Student: The target is an endonuclease from Clostridioides difficile, with this sequence: MYFTYIIRCKDDSLYTGYTSNIVRRMNEHKLGINSKYTRAKGFEKLEVYFVTNTKSNAMKLEYYIKKLTRNKKLSIIKTQVYL

The starting binder is this nanobody: QVQLQESGGGLVQAGGSLRLSCAASERLDSNMVLGWFRQGPGKEREFAAAISGSGGTTYYADSVKGRFTISRDNDKNTVYLQMNSLKPDDTAVYYCAASLPTRLRRPSFSLLYVYWGQGTQVTVSS

In silico complex, binder last:
């Protein structure tokens, strides 16, 4: 089980990633470890995540979302919230 | 890379029926969400139908409920749209689309469909 996610940083930027363990990865972002992006920008919240069966599909979804404009990422957050 | 090709479009009189097919170049993953979208003359592309998951849960736009049926045949790598009781307002280019294999809360939302066909024209005359 793998996860592709979008987080919001304290500077209001959006960061997309994937992980095999969503709870561990969010704690790492909160602590600013193993991510230069959230260490620099600060972690605010997890906005949305997706579950995939394979690492390959999580990586493909991450790549697709990363190339979207900010407005399209915001539309995904609005329409696909799991939390 | 999944490539999608629609077929089965054409001219039909109001009240008639058509079946659209969408052939995929690769095996369709059972968790892949598959959908049909359409774009009428001078209109924005809109959702028509989707089928998700290995259980075949279906979703329909209100404008097509009861008239259209989406189905999938994973052995043939094909998605179908059976369109009955066609109306002139159903005239559009119909696009087949597929997501990456993940659950979608709103299968009607087009942005998470990453693979798209070229479209097939359906024209319904009065």
């Amino acid at each position: 089980m793998y996860f592709t996610y979008i987080i919001r940083c304290k500077d209001d930027s959006l960061y997309t990633g994937y992980t095999s363990n969503i709870v561990r990865r969010m704690n790492e972002h909160k602590l600013g470890i193993n991510s230069k992006y959230t260490r620099a920008k600060g972690f605010e919240k997890l906005e949305v995540y997706f579950v995939t069966n394979t690492k390959s599909n999580a990586m493909k979804l991450e790549y697709y979302i990363k190339k979207l404009t900010r407005n399209k990422k915001l539309s995904i957050i609005k329409t696909q919230v799991y939390l | 890379q999944v490539q999608l090709q629609e077929s089965g479009g054409g001219l039909v009189q109001a009240g008639g029926s058509l079946r659209l097919s969408c052939a995929a170049s690769e095996r369709l993953d059972s968790n892949m969400v598959l959908g049909w979208f359409r774009q009428g003359p001078g209109k924005e592309r809109e959702f028509a139908a989707a089928i998700s998951g290995s259980g075949g849960t279906t979703y329909y736009a209100d404008s097509v409920k009861g008239r259209f049926t989406i189905s999938r045949d994973n052995d043939k790598n094909t998605v179908y749209l059976q369109m009955n009781s066609l109306k002139p307002d159903d005239t559009a280019v119909y696009y087949c689309a597929a997501s990456l294999p993940t659950r979608l809360r709103r299968p009607s939302f087009s942005l998470l469909y990453v693979y798209w066909g070229q479209g097939t024209q359906v024209t319904v005359s009065s």

Where do they meet?

Tutor: On a largely helical face of the target, including L61, Y64 and I76, next to the strand running from F50 to T52. The binder uses CDR3, where the mutations lie unless I say otherwise, and numbering is sequential along each chain. All structures and binding effects here are computed, with no measurements behind them. Each design is compared with the template, the best design so far.

Student: Does L104D strengthen binding?

Tutor: No, predicted binding gets much weaker. The binder's L104 only grazes the target's Q80, yet with aspartate no reliable pose emerges. That light contact hardly explains it, though a charge may be costly to shield from water here.

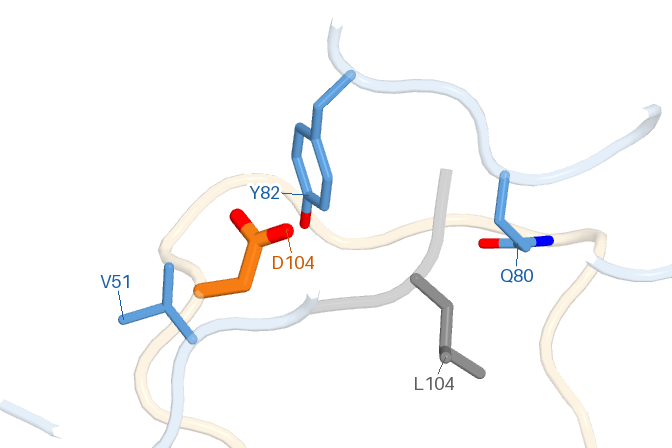
L104D overlaid on the template pose near target V51, Q80 and Y82, with the old side chain gray, the new one orange and target residues blue. Here and below, any dashes link polar atoms that lie close in one sampled model; the text goes by what most predictions agree on, which may be fewer bonds.

Student: Is L104F+L112Q likely to strengthen binding?

Tutor: No, it probably weakens it greatly, and the binder finds no dependable placement. L112 normally rests against target F50, I76 and Q80. Polar glutamine may suit that mostly greasy patch poorly, but the bulkier F104 could also be responsible.

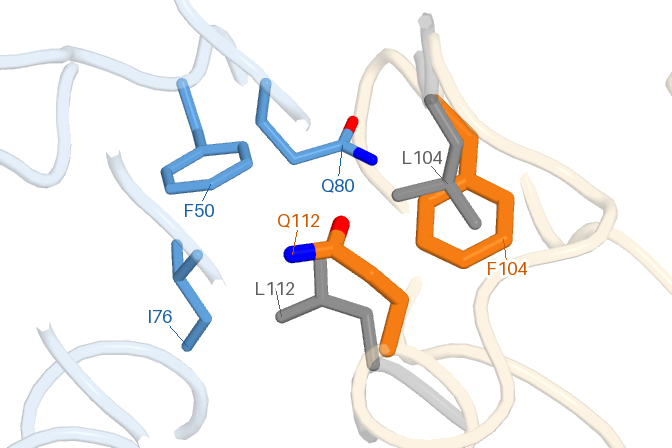
L104F+L112Q overlaid on the template pose beside target F50, I76 and Q80.

Student: What happens to affinity with T102N+R106N?

Tutor: Predicted affinity rises sharply, and this becomes the template. T102 hydrogen-bonds to the backbone of target V51, whereas N102 pairs with it backbone to backbone, touches T52 and hydrogen-bonds to N53. N106 keeps the arginine's contact with T79 and adds a backbone hydrogen bond to Q80.

Elsewhere in the binder, N31 in CDR1 meets N53, L100 reaches N57, and P101 trades N57 for F50. The loop seems better seated along the strand, though neither mutation can take the credit alone.

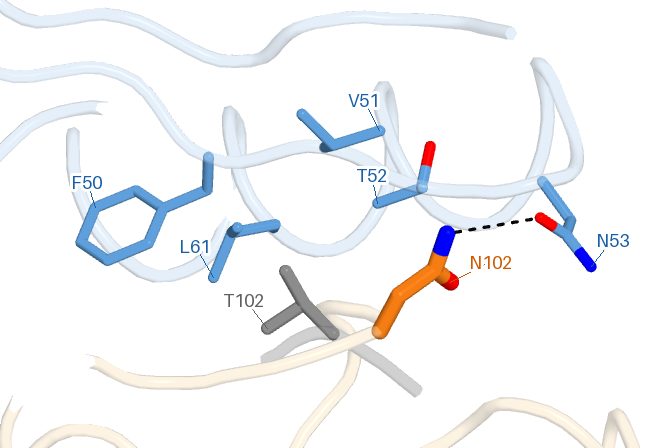
T102N beside target V51, T52 and N53.

Student: Would L34V, in CDR1, be a gain or a loss?

Tutor: A predicted loss. Neither residue keeps hold of the target, but the binder's N102 loses T52 and N53. Perhaps leucine supports the binding loops from within, and the shorter valine lets them move.

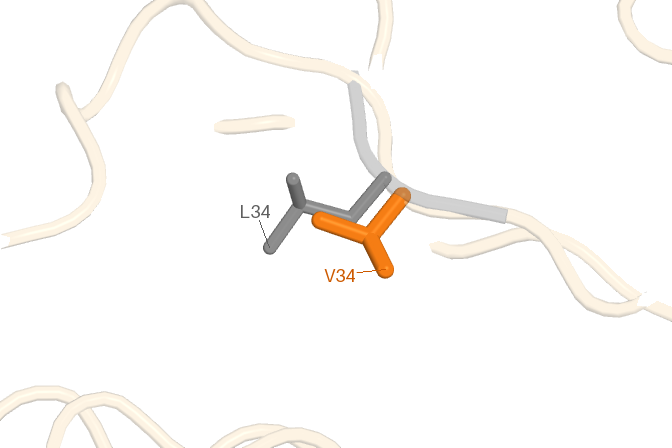
L34V, with no target residue close enough to be drawn.

Student: What verdict would you give N102W?

Tutor: Unfavourable; modelled binding goes far down. Tryptophan leans on target L61 and gives up the links to V51, T52 and N53, while the new contacts of the binder's N31, L100 and P101 also vanish. A large ring apparently cannot replace a compact polar group at the strand's edge.

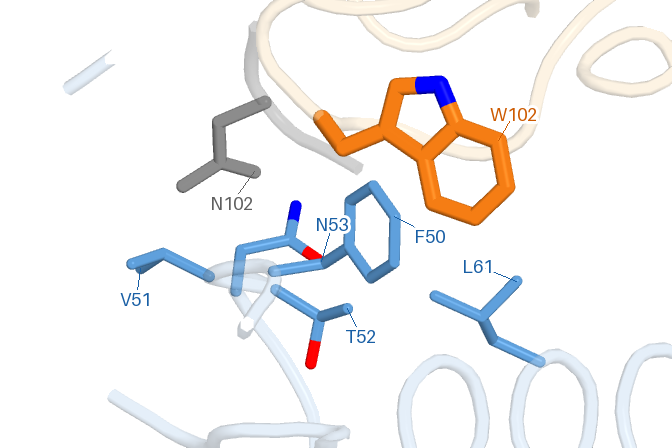
N102W among target V51, T52, N53 and L61.

Student: Up, down or flat: how does Y113L affect binding?

Tutor: Far down in the prediction, with no trustworthy pose. Y113 merely brushes target Y64, so its contacts leave this unexplained. Its ring may help shape CDR3.

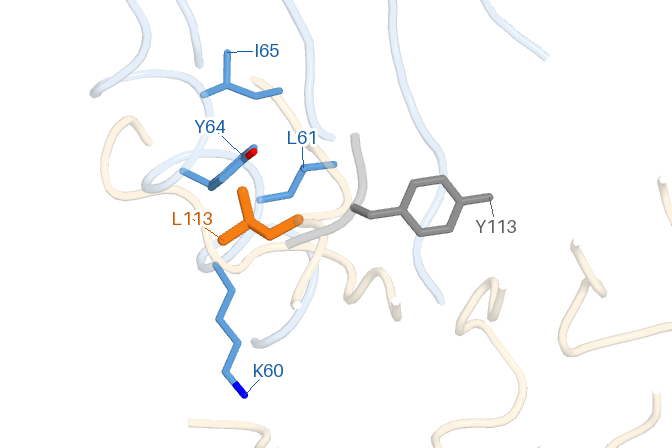
Y113L overlaid on the template pose near target K60, L61 and Y64.

Student: Does F109T strengthen binding?

Tutor: No, predicted binding stays about the same, so the template keeps F109. The ring lies across target S75, I76 and T79, while threonine just skims T79 and Q80. Evidently a visible contact can be dispensable.

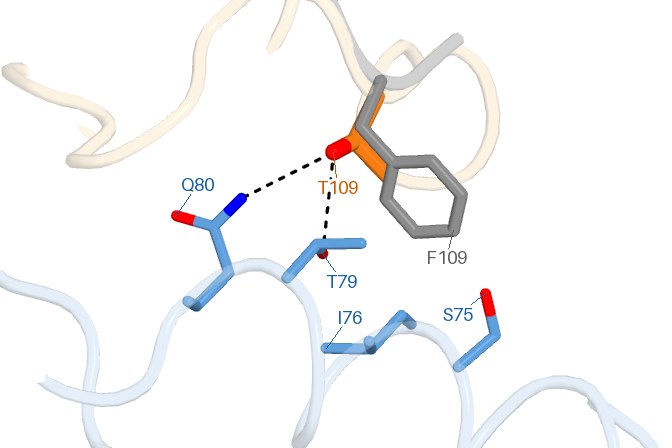
F109T beside target S75, I76, T79 and Q80.

Student: Is R103L+L112D likely to strengthen binding?

Tutor: No, it probably weakens it severely, leaving the pose uncertain. R103 has no lasting target contact, whereas aspartate at 112 would put a charge against target F50 and I76. That makes L112D the likelier cause, although it is not tested alone.

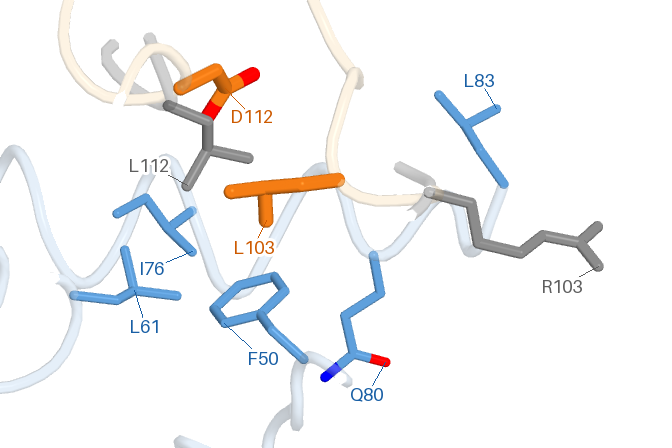
R103L+L112D near target F50, I76 and Q80.

Student: What happens to affinity with L111F+L112F?

Tutor: Predicted affinity falls steeply, and no convincing complex forms. L111 nestles among target L68, K72 and I76, with its backbone hydrogen-bonded to Y64, and L112 sits against F50 and I76. Phenylalanine is hydrophobic too, so shape may be the problem at one or both positions.

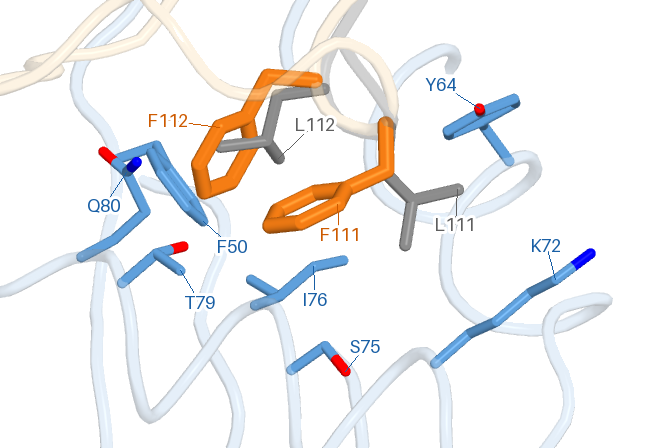
L111F+L112F overlaid on the template pose near target F50, Y64, K72 and I76.

Student: Would R105V+F109S be a gain or a loss?

Tutor: A large predicted loss, and the pose shifts. R105 lies against target Q80 and hydrogen-bonds to it through the backbone; V105 pairs with the backbone of V81 instead, and S109 loses steady contact.

The binder's D29, R103 and L104 pick up target N53, L83 and Y82 respectively, but N31 leaves N53 and P101 leaves F50 and L61. Since threonine is tolerated at 109, I suspect R105V, without being able to clear serine.

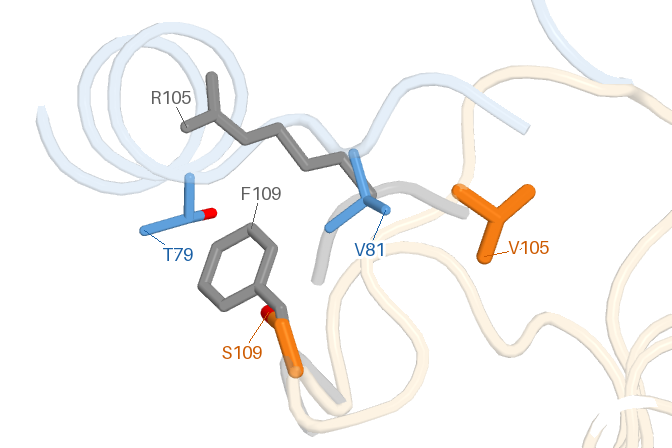
R105V+F109S near target T79 and V81, with the old binder overlaid on the new pose.

Student: What is your verdict on L100S+L111V?

Tutor: Unfavourable; predicted binding goes far down, with no settled pose. L100 covers target N57, K60 and L61, and L111 reaches L68, K72 and I76. Both replacements are smaller, so either could leave a gap where leucine excludes water.

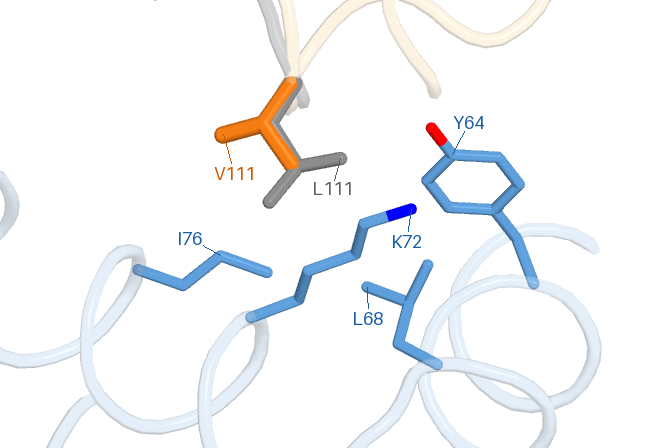
L111V overlaid on the template pose among target Y64, L68, K72 and I76.

Student: Up, down or flat for L100F+N102V?

Tutor: Down, as modelled. F100 keeps target K60 and L61 but exchanges N57 for Y64. V102 touches F50 and gives up V51, T52 and N53, while the binder's P101 slips from F50 and L61 to N57 and N31 leaves N53. Losing the strand pairing may be the cost, but this design cannot separate the mutations.

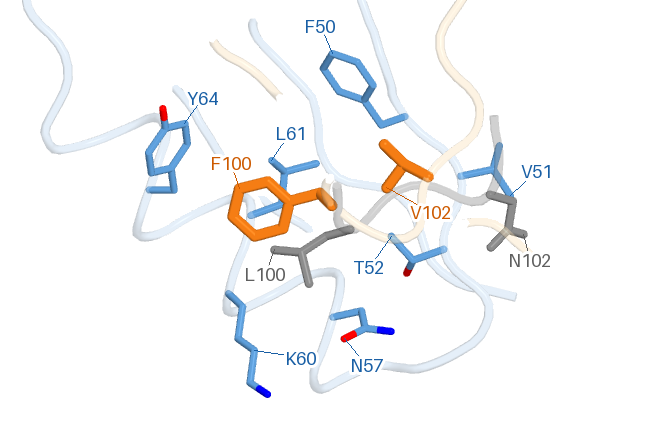
L100F+N102V near target F50, V51, K60, L61 and Y64.

Student: Does L100R strengthen binding?

Tutor: No, predicted binding gets far weaker, and the placement becomes unreliable. Leucine offers a nonpolar surface to target L61 and K60. Arginine brings a positive charge near that lysine, which plausibly disfavours it.

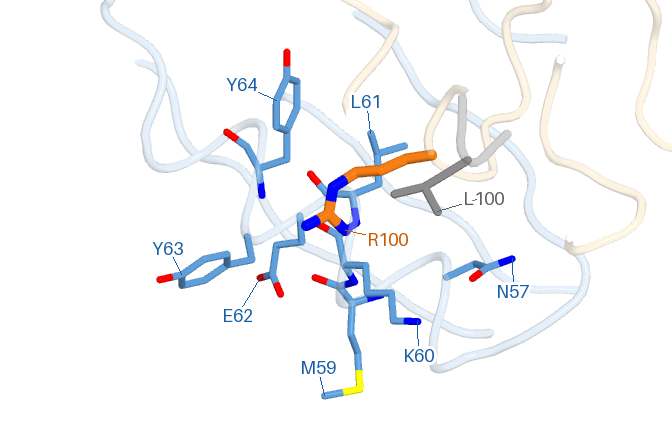
L100R overlaid on the template pose near target N57, K60 and L61.

Student: Is P101A+R103P likely to strengthen binding?

Tutor: No, it probably weakens it. A101 keeps target F50 but loses L61, and position 103 stays out of steady contact. The binder's D29 gains a hydrogen bond to N53, but N102 loses T52 and N53, and N106 loses its bond to Q80. Proline restricts the backbone, so removing one or adding another may reshape the loop.

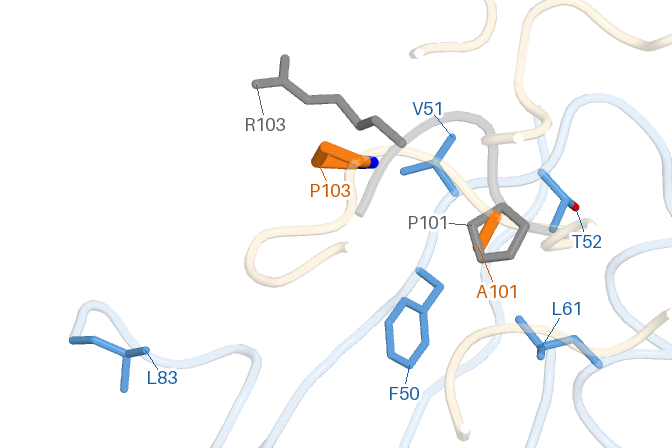
P101A+R103P near target F50, L61 and L83.

Student: What happens to affinity with N102V+L104P?

Tutor: Predicted affinity falls heavily, without a credible pose. In this template L104 touches target F50 and N102 holds the strand. Valine lacks asparagine's amide, and proline could bend the loop away from F50, so both may contribute.

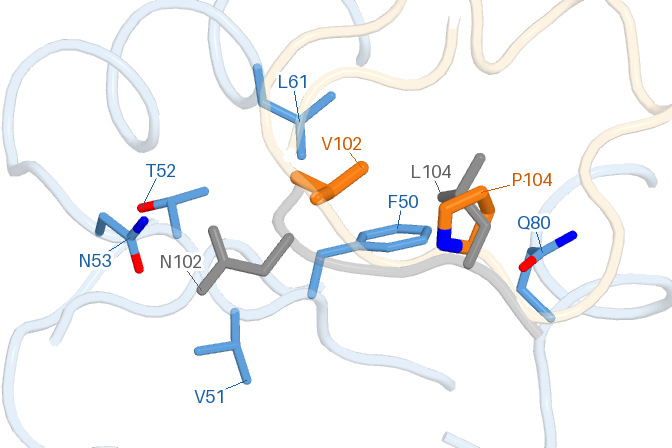
N102V+L104P near target F50, V51, T52 and N53.

Student: Would N102V+N106P be a gain or a loss?

Tutor: A large predicted loss, with no clear docking position. Besides altering the strand contact, it replaces N106, which touches target T79 and hydrogen-bonds to Q80 through its backbone. Proline has no backbone NH and limits the loop's angles, which may compound the change at 102.

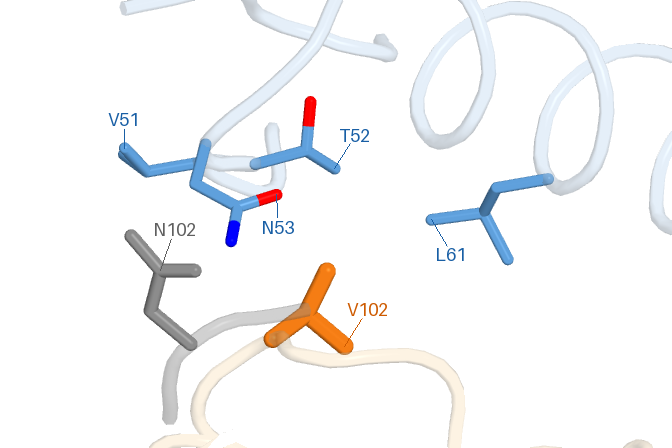
N102V beside target V51, T52, N53 and L61.

Student: What verdict would you give N106H+F109V?

Tutor: Unfavourable; computed binding goes far down, and the pose is in doubt. Both original residues touch target T79. Valine resembles the tolerated threonine in shape, so the larger histidine beside T79 and Q80 is my tentative suspect.

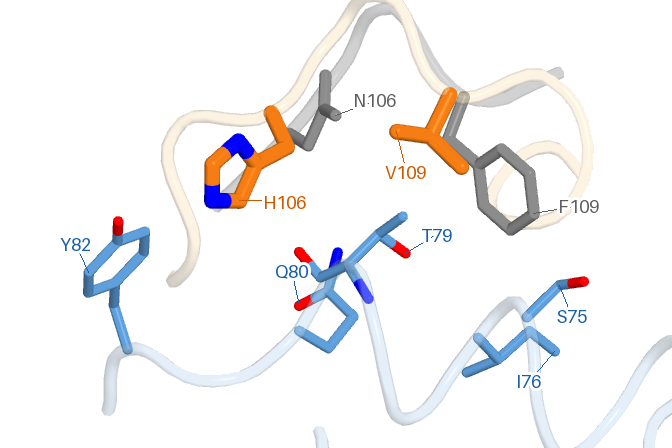
N106H+F109V near target S75, I76, T79 and Q80.

Student: Up, down or flat for N102K+V114I?

Tutor: Far down in the model, which cannot place the binder securely. Long, charged lysine may fit poorly where asparagine meets target V51 to N53. Isoleucine could also crowd target Y64, where V114 rests.

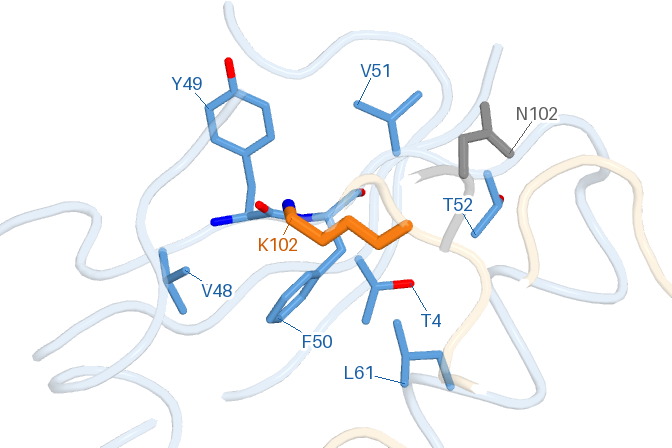
N102K overlaid on the template pose near target F50, V51, T52 and L61.

Student: Does L100F alone strengthen binding?

Tutor: Yes, it strengthens predicted binding and becomes the template. Like leucine, phenylalanine lies against target N57, K60 and L61, and its broader ring may cover them better. The gain comes despite N102 losing its hydrogen bond to N53. It also points to N102V as the liability in L100F+N102V.

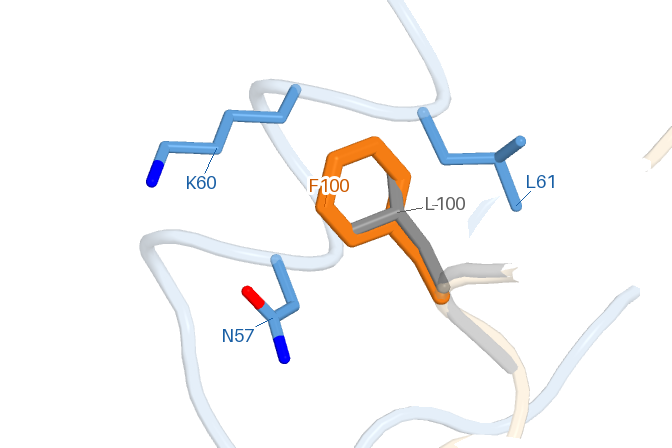
L100F against target N57, K60 and L61.

Student: Which design is best overall?

Tutor: L100F+T102N+R106N, which has a confidently modelled interface and is predicted to bind far better than the starting nanobody. Its sequence is: QVQLQESGGGLVQAGGSLRLSCAASERLDSNMVLGWFRQGPGKEREFAAAISGSGGTTYYADSVKGRFTISRDNDKNTVYLQMNSLKPDDTAVYYCAASFPNRLRNPSFSLLYVYWGQGTQVTVSS

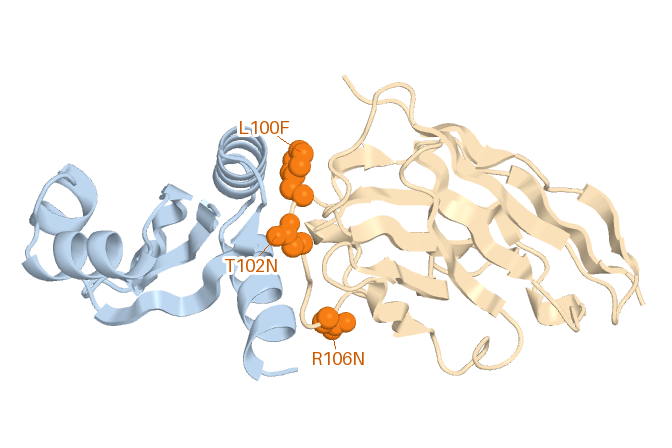
The final complex, with the target pale blue, the binder pale orange and the side chains that differ from the start as orange spheres.

Student: So what does this target want from a binder?

Tutor: The predictions favour a CDR3 that combines hydrophobic packing with backbone hydrogen bonds. At binder position 100 they prefer a broad nonpolar ring over target K60 and L61, followed by proline against F50 and L61. At 102 they favour compact, polar asparagine, with its backbone paired to V51. R105 and N106 hold Q80, and leucines at 111 and 112 fit the patch around I76, though the evidence for these, as for P101, comes from paired mutations. Position 109 accepts phenylalanine or threonine.

They argue against arginine at 100, tryptophan or valine at 102 and aspartate at 104. Less certainly, they disfavour new prolines in the loop, polar residues at 112, and resizing the leucines at 111 and 112. They also favour keeping L34 and Y113, which seem to matter despite little or no contact with the target.